# Mutating a nanobody against glutaredoxin

Target, glutaredoxin: MIEIYGIASESHKCPACDFSVKRLEEDGIEYSIKTVLQDAKTDLGFEYKRDVIDELRRRIGQPKGSLELPKVFVNGIYIGGAKALLDYLDS

Starting nanobody, numbered sequentially along the chain: AVQLQASGGGFVQPGGSLRLSCAASGFTSSDVYIGWFRQAPGKEREFVSYIRIIYGRTYYEDSVKGRFTISRDNSKNTVYLQMNSLRAEDTATYYCAAFELDSEYDILRQYWGQGTQVTVSS

Modelled complex:
């Protein structure tokens, strides 16, 4: 089971997230995605999903600092980001 | 700066063959995917094929499996798409694309070349 924390929004793009998801879909691999932001009527056009961000920080042990996306888990184990996922799939 | 130069497009009858070339340069990482997407007028750009250069692993969209073959030369910076048994629905502008993996930040950068036209018609 592959879990991705990333961005699944029309107004704000994450190319690494998009490539990762596209690759999983091409290989027919089941995955889930949780977005850290969503489209909203704000000056920025989005709002952060703080519950998702807090959950991610707990799961990777990073309570502060910037979060590079995506963050990927395989069978509940944190493996890294887009390169880690692609290495896992191509191994 | 990364440069992607696509060539080899043309006009061909159904059942015919073409070979596209993509000359790529300027990457700062040795770990890249290089491949092909296509776009017909009025349609979204769609995945065709790519190869992960360091592993030589290839990937194909289902409708082209068995007809198209992606490969690279031994110098590592030119990628080929051999297109056999061409059909009218293969008509599109074909774009070379690259996805560069940066291990320091675990991120991906994308690059797009200019398109080359493939037209399959009797």

All structures and binding effects described here were computed, and none was measured.

## Mutant 1: R to K at position 52, F to S at 99, L to I at 108

In the nanobody's CDR2, R52 formed salt bridges with target D87 and D90. In CDR3, F99 and L108 lay against target F19, with L108 also reaching A16. The binder bearing these mutations was predicted to engage the target less tightly than the parent sequence, here the starting nanobody. It could not be placed reliably, so no new contacts could be read.

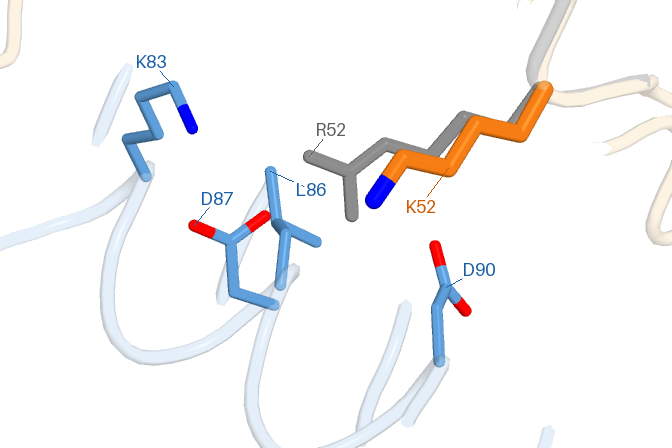
R to K at position 52, overlaid on the parent pose, with the old side chain gray, the new one orange, and target K83, L86, D87 and D90 blue. These views use one predicted model apiece and draw its polar contacts as dashes; the text follows the consensus of the predictions, so the two can differ.

## Mutant 2: D to Q at position 31, Y to K at 55, R to N at 57

D31 in CDR1 paired with target K83, while Y55 and R57 in CDR2 rested on target D90. The prediction placed this mutant below the parent sequence. Its binding geometry was uncertain, and no single mutation could be blamed.

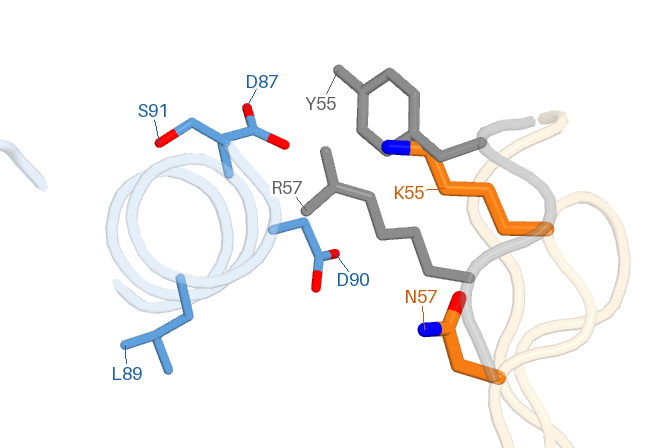
R to N at position 57 and Y to K at 55, with target D87, L89, D90 and S91.

## Mutant 3: Y to N at position 50, Y to H at 55, Y to V at 59

Of these CDR2 tyrosines, Y50 touched target F19 and hydrogen-bonded to E26, Y55 leaned on target D90, and Y59 hydrogen-bonded to target R23 and D90. In a word, the predicted binding was worse. No dependable pose emerged; three smaller side chains may have left too little contact surface.

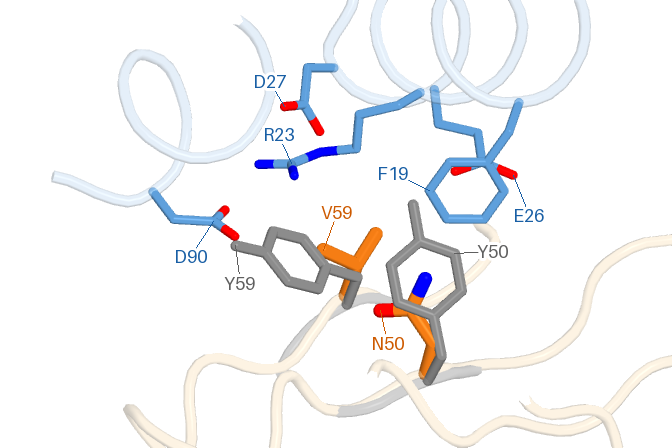
Y to V at position 59 and Y to N at 50, overlaid on the parent pose beside target F19, R23, E26 and D90.

## Mutant 4: Y to D at position 50

This time only binder Y50 changed, giving up the ring that met target F19 and the hydroxyl near E26. The calculation marked it as probably a far better binder. D50 formed a salt bridge with target R23, and binder R57 gained another with target D27, although framework F47 lost its contact with target E26. I suspect that matching two opposite charges one helical turn apart outweighed the lost packing. This became the parent sequence.

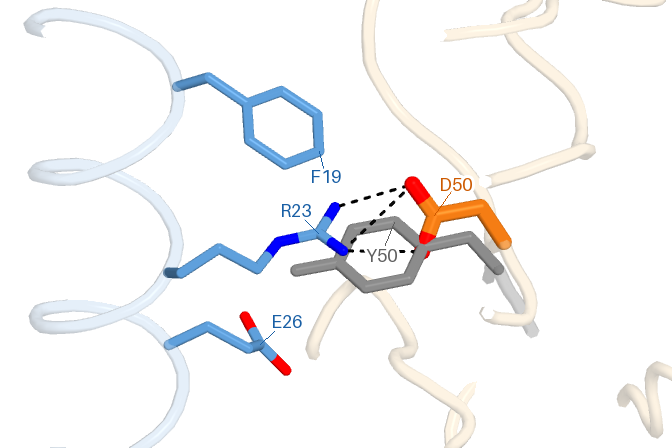
Y to D at position 50, with target F19, R23 and E26.

## Mutant 5: D to Y at position 50, F to Y at 99, Q to D at 110

Binder D50 held the bridge to target R23; in CDR3, F99 sat on target F19 and Q110 grazed P15. Our model estimated that these mutations greatly diminished binding. It gave no trustworthy pose. Losing the bridge was a plausible cause, though the other mutations may have contributed.

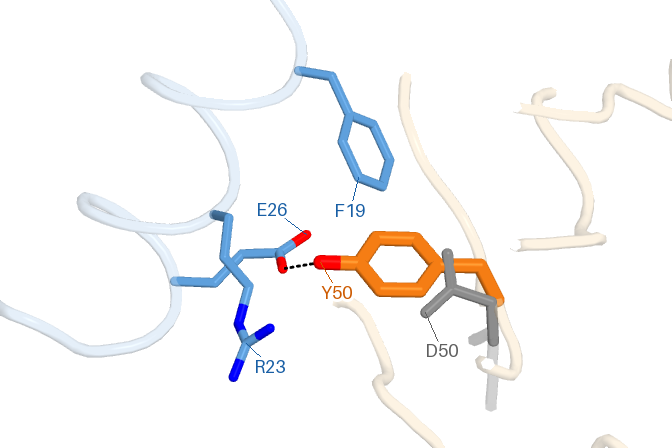
D to Y at position 50, with target F19, R23 and E26.

## Mutant 6: D to Y at position 31, R to Y at 52, F to V at 99

Binder D31 paired with target K83, R52 with target D87 and D90, and F99 covered target F19. The mutant was expected to engage the target far less tightly than the parent sequence. Its placement was unresolved, but tyrosines could not have supplied those salt bridges.

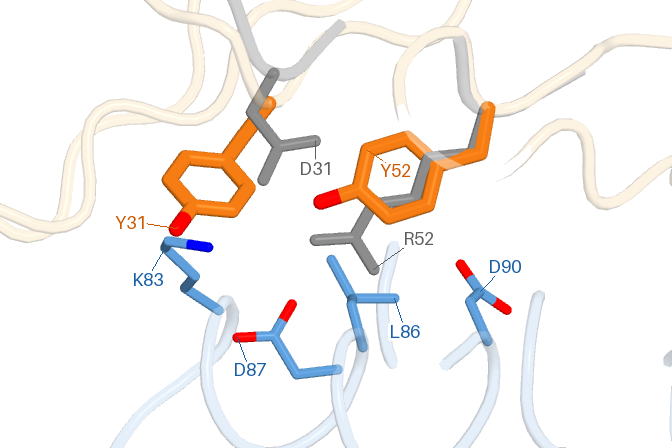
R to Y at position 52 and D to Y at 31, overlaid on the parent pose beside target K83, L86, D87 and D90.

## Mutant 7: R to N at position 57

From CDR2, R57 bridged target D27 and D90 and hydrogen-bonded to the backbone of target L89. The calculation placed this mutant far below the parent sequence. N57 only brushed D90, and binder R52 and Y55 also lost their packing there. This acidic patch seemed to favor a long, positive side chain over a short, neutral amide.

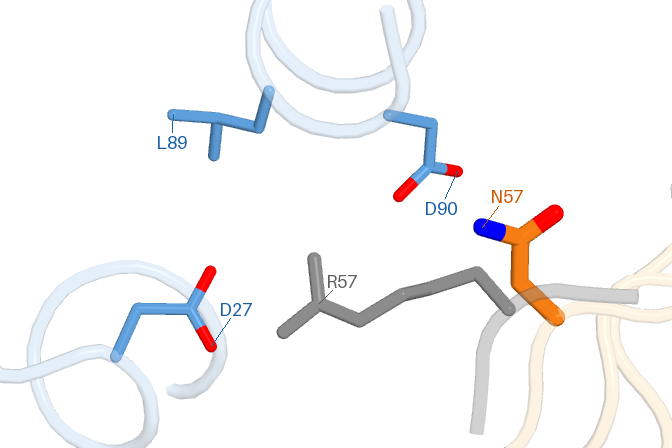
R to N at position 57, with target D27, L89 and D90.

## Mutant 8: Y to S at position 55

The ring of binder Y55 lay across the target's last two residues, D90 and S91. If I had to sum up the predicted effect in a word, it would be neutral. S55 hydrogen-bonded to D90, while binder Y33 and Y59 lost their bonds to it and Y59 gained one to target D27. Gains and losses apparently about cancelled, and the parent sequence kept Y55.

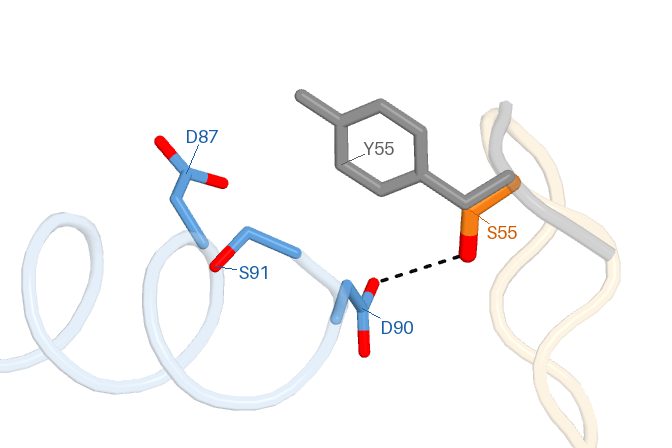
Y to S at position 55, with target D87, D90 and S91.

## Mutant 9: D to Y at position 50, D to M at 106, L to F at 108

Binder D50 paired with target R23. In CDR3, D106 hydrogen-bonded to the backbone of target K83, and L108 touched target A16 and F19. This was flagged as probably a far worse binder. No convincing complex emerged, perhaps because two carboxylates with polar partners had gone at once.

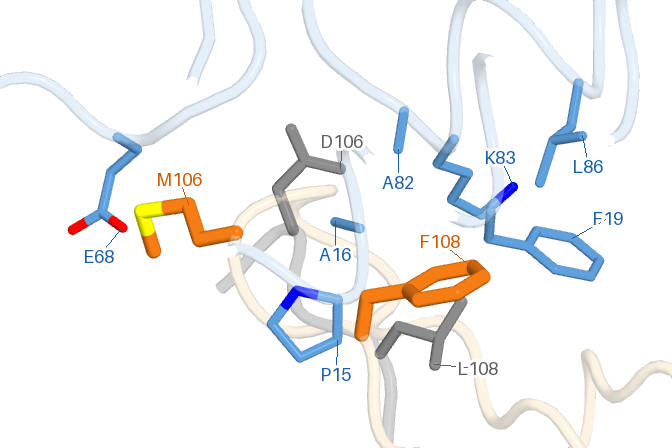
D to M at position 106 and L to F at 108, with target residues including A16, F19, A82 and K83.

## Mutant 10: Y to T at position 33, Y to H at 55, D to E at 106

Y33 in CDR1 rested on target F19 and L86 and hydrogen-bonded to D90. Binder Y55 covered target D90 and S91, and D106 met target G81 and K83. Our model estimated a large loss of binding. The pose was unreliable, so I could only guess that threonine was too short to replace the ring at 33.

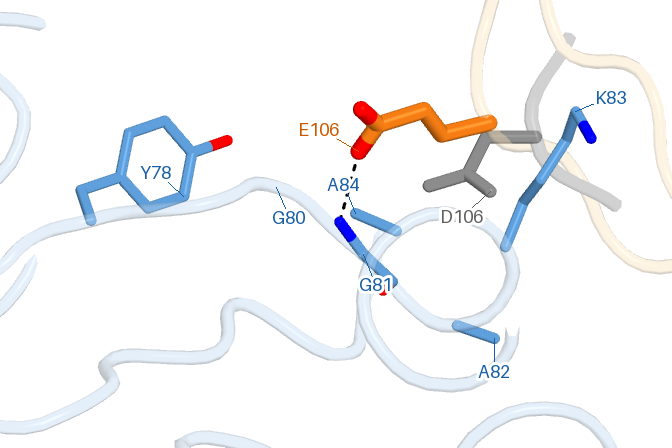
D to E at position 106, with target residues including G81, A82 and K83.

## Mutant 11: Y to N at position 33, R to Y at 52, Y to V at 55, Y to S at 105

Binder Y33, R52 and Y55 converged on target D90, whereas Y105 in CDR3 hardly reached target E68. The mutant was predicted to hold the target much less tightly than the parent sequence. Its contacts could not be assigned, but stripping three large side chains from around D90 was probably costly.

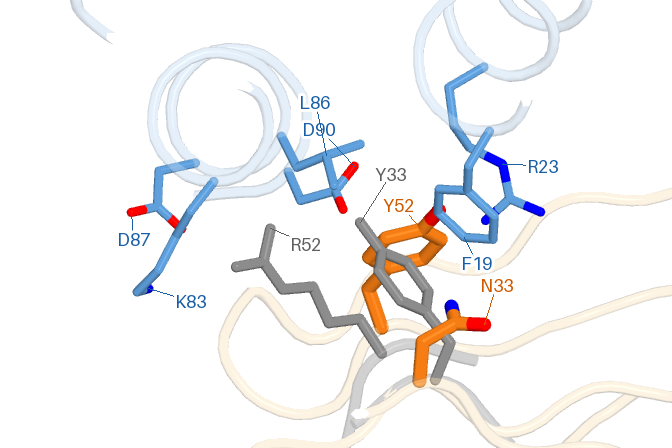
R to Y at position 52 and Y to N at 33, overlaid on the parent pose beside target F19, L86, D87 and D90.

## Mutant 12: S to D at position 30, R to K at 57, S to G at 103

S30 in CDR1 had no lasting target contact, R57 bridged target D27 and D90, and S103 in CDR3 touched target K83. The prediction placed this mutant above the parent sequence. K57 still lay against D90 but lacked the salt bridges, G103 only skimmed K83, and D30 found no steady partner. These contacts did not explain the gain, though lysine preserved the charge and much of the reach that asparagine had lacked. All three mutations were carried forward.

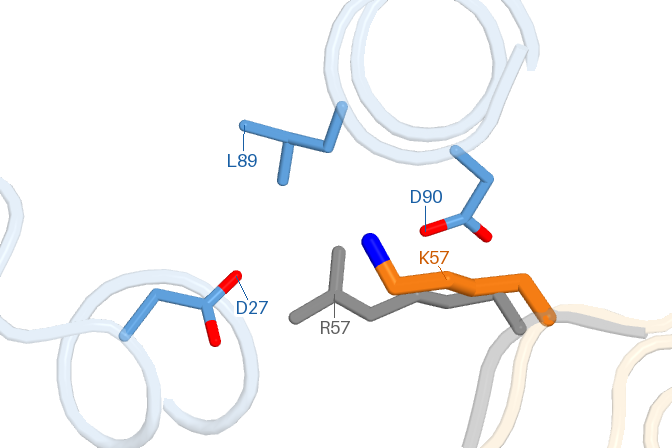
R to K at position 57, with target D27, L89 and D90.

## Mutant 13: R to L at position 52, Y to F at 55, L to D at 101, D to E at 106

Binder R52 bridged target D87 and D90, and Y55 lay on target D90 and S91. In CDR3, L101 met target L86, and D106 sat loosely near target G81. Put briefly, predicted binding was far worse. No pose was secure. Removing a paired charge and setting a carboxylate beside a leucine could both have hurt.

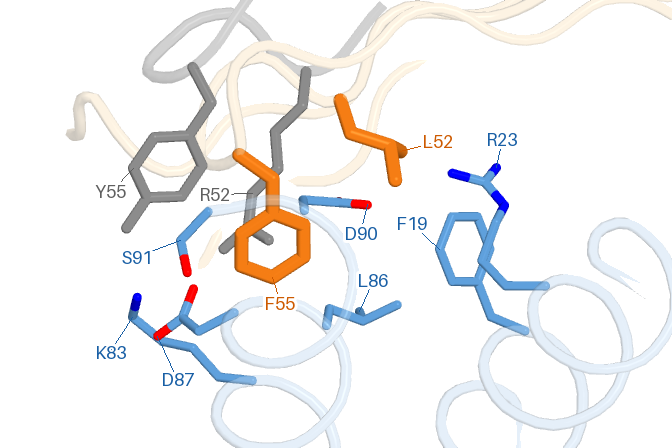
Y to F at position 55 and R to L at 52, overlaid on the parent pose beside target L86, D87, D90 and S91.

## Mutant 14: Y to R at position 55, K to R at 57, F to L at 99

Binder Y55 and K57 both touched target D90, and F99 lay against target F19. The calculation marked this as probably a much worse binder. R55 paired with target D87, R57 recovered its bridges and L99 still met F19, but binder Y33 lost contacts with target R23 and D90. The added salt bridges may not have repaid the loss of two aromatic rings and the disturbed packing.

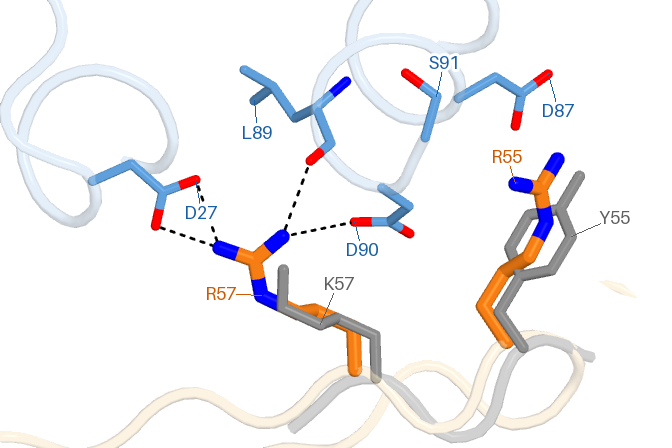
K to R at position 57 and Y to R at 55, with target D27, D87, L89, D90 and S91.

## Mutant 15: F to Y at position 99

This mutation added a hydroxyl to the CDR3 ring that sat on target F19. Our model estimated that it diminished binding. Y99 stayed on F19, while binder K57 gained a bridge to target D90 and D106 a hydrogen bond to the backbone of target G81. The contacts did not account for the loss; partly burying the hydroxyl might have carried a cost.

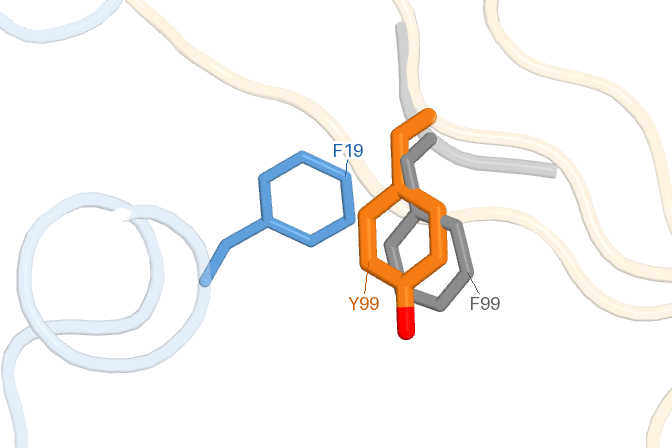
F to Y at position 99, with target F19.

## Mutant 16: D to S at position 31, Y to W at 33, F to Y at 99, Y to R at 105

Binder D31 paired with target K83 but lay near the like charge of D87. Y33 touched target F19, R23, L86 and D90, F99 sat on target F19, and Y105 grazed target E68. The mutant was predicted to engage the target more tightly than the parent sequence.

W33 kept the packing on F19 and L86 and the hydrogen bond to D90, Y99 stayed on F19, and S31 and R105 made only glancing contacts. Binder K57 gained a bridge to target D27, while R52 let go of target L86. The broader indole or reduced repulsion near D87 may have helped, but neither was tested alone. All four mutations entered the parent sequence, including Y99, which had been unfavorable by itself.

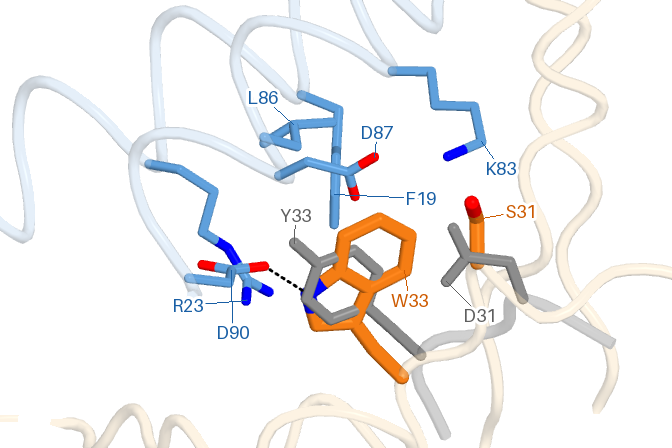
Y to W at position 33 and D to S at 31, with target F19, R23, K83, L86, D87 and D90.

## Mutant 17: L to F at position 108

L108 in CDR3 now nestled against target P15 and F19. The calculation placed this mutant below the parent sequence. F108 touched the same two residues, so the contacts offered no explanation; the larger, flat ring may simply have fitted less well. Leucine stayed.

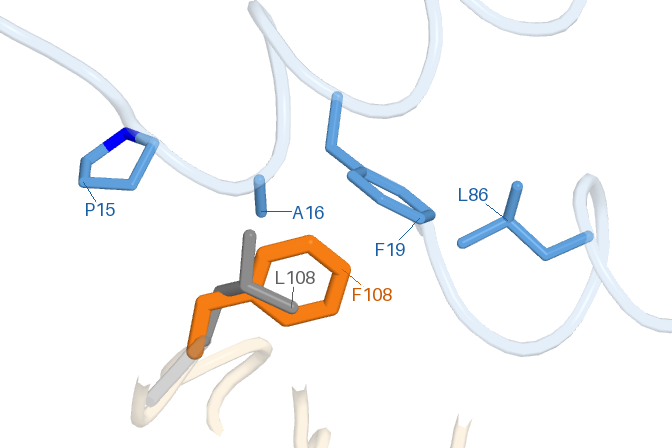
L to F at position 108, with target P15, A16, F19 and L86.

## The final design and what the target wanted

Mutant 16 was the best design overall, with a confidently modelled interface and predicted binding far better than that of the starting nanobody. It carried D50 from mutant 4, then D30, K57 and G103 from mutant 12, and its own S31, W33, Y99 and R105.

Final sequence: AVQLQASGGGFVQPGGSLRLSCAASGFTSDSVWIGWFRQAPGKEREFVSDIRIIYGKTYYEDSVKGRFTISRDNSKNTVYLQMNSLRAEDTATYYCAAYELDGERDILRQYWGQGTQVTVSS

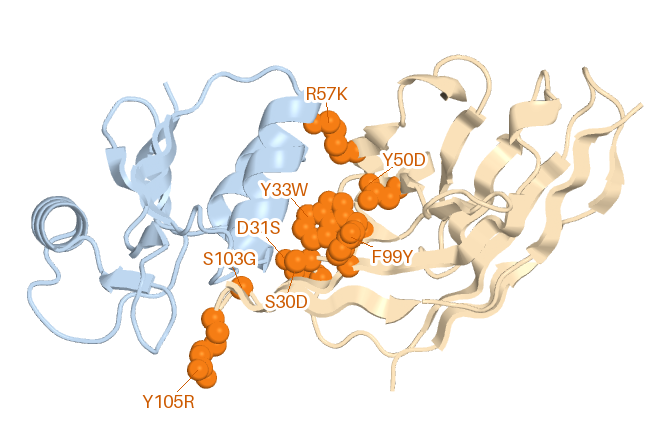
The final complex, with the target pale blue, the binder pale orange and side chains that differ from the start as orange spheres.

The predictions favored a CDR2 that matched the charges on the target's helices. The clearest evidence supported aspartate at binder position 50, facing target R23, and a long, positive side chain at 57, near target D27 and D90. Binder R52, paired with target D87 and D90, and Y59, hydrogen-bonded to target D27 and D90, also seemed worth keeping, although neither was mutated alone.

Around the target's hydrophobic F19, the favored designs had aromatic rings at binder positions 33 and 99 and leucine at 108. They also kept binder L101 against the target and D106 bonded to its backbone at A82 and K83. Position 55 tolerated serine in place of tyrosine.

The predictions argued against tyrosine at binder position 50, asparagine at 57, phenylalanine at 108, and tyrosine at 99 as a lone mutation. Replacing several contact residues at once usually lowered predicted binding, and extra salt bridges were no guarantee of a gain.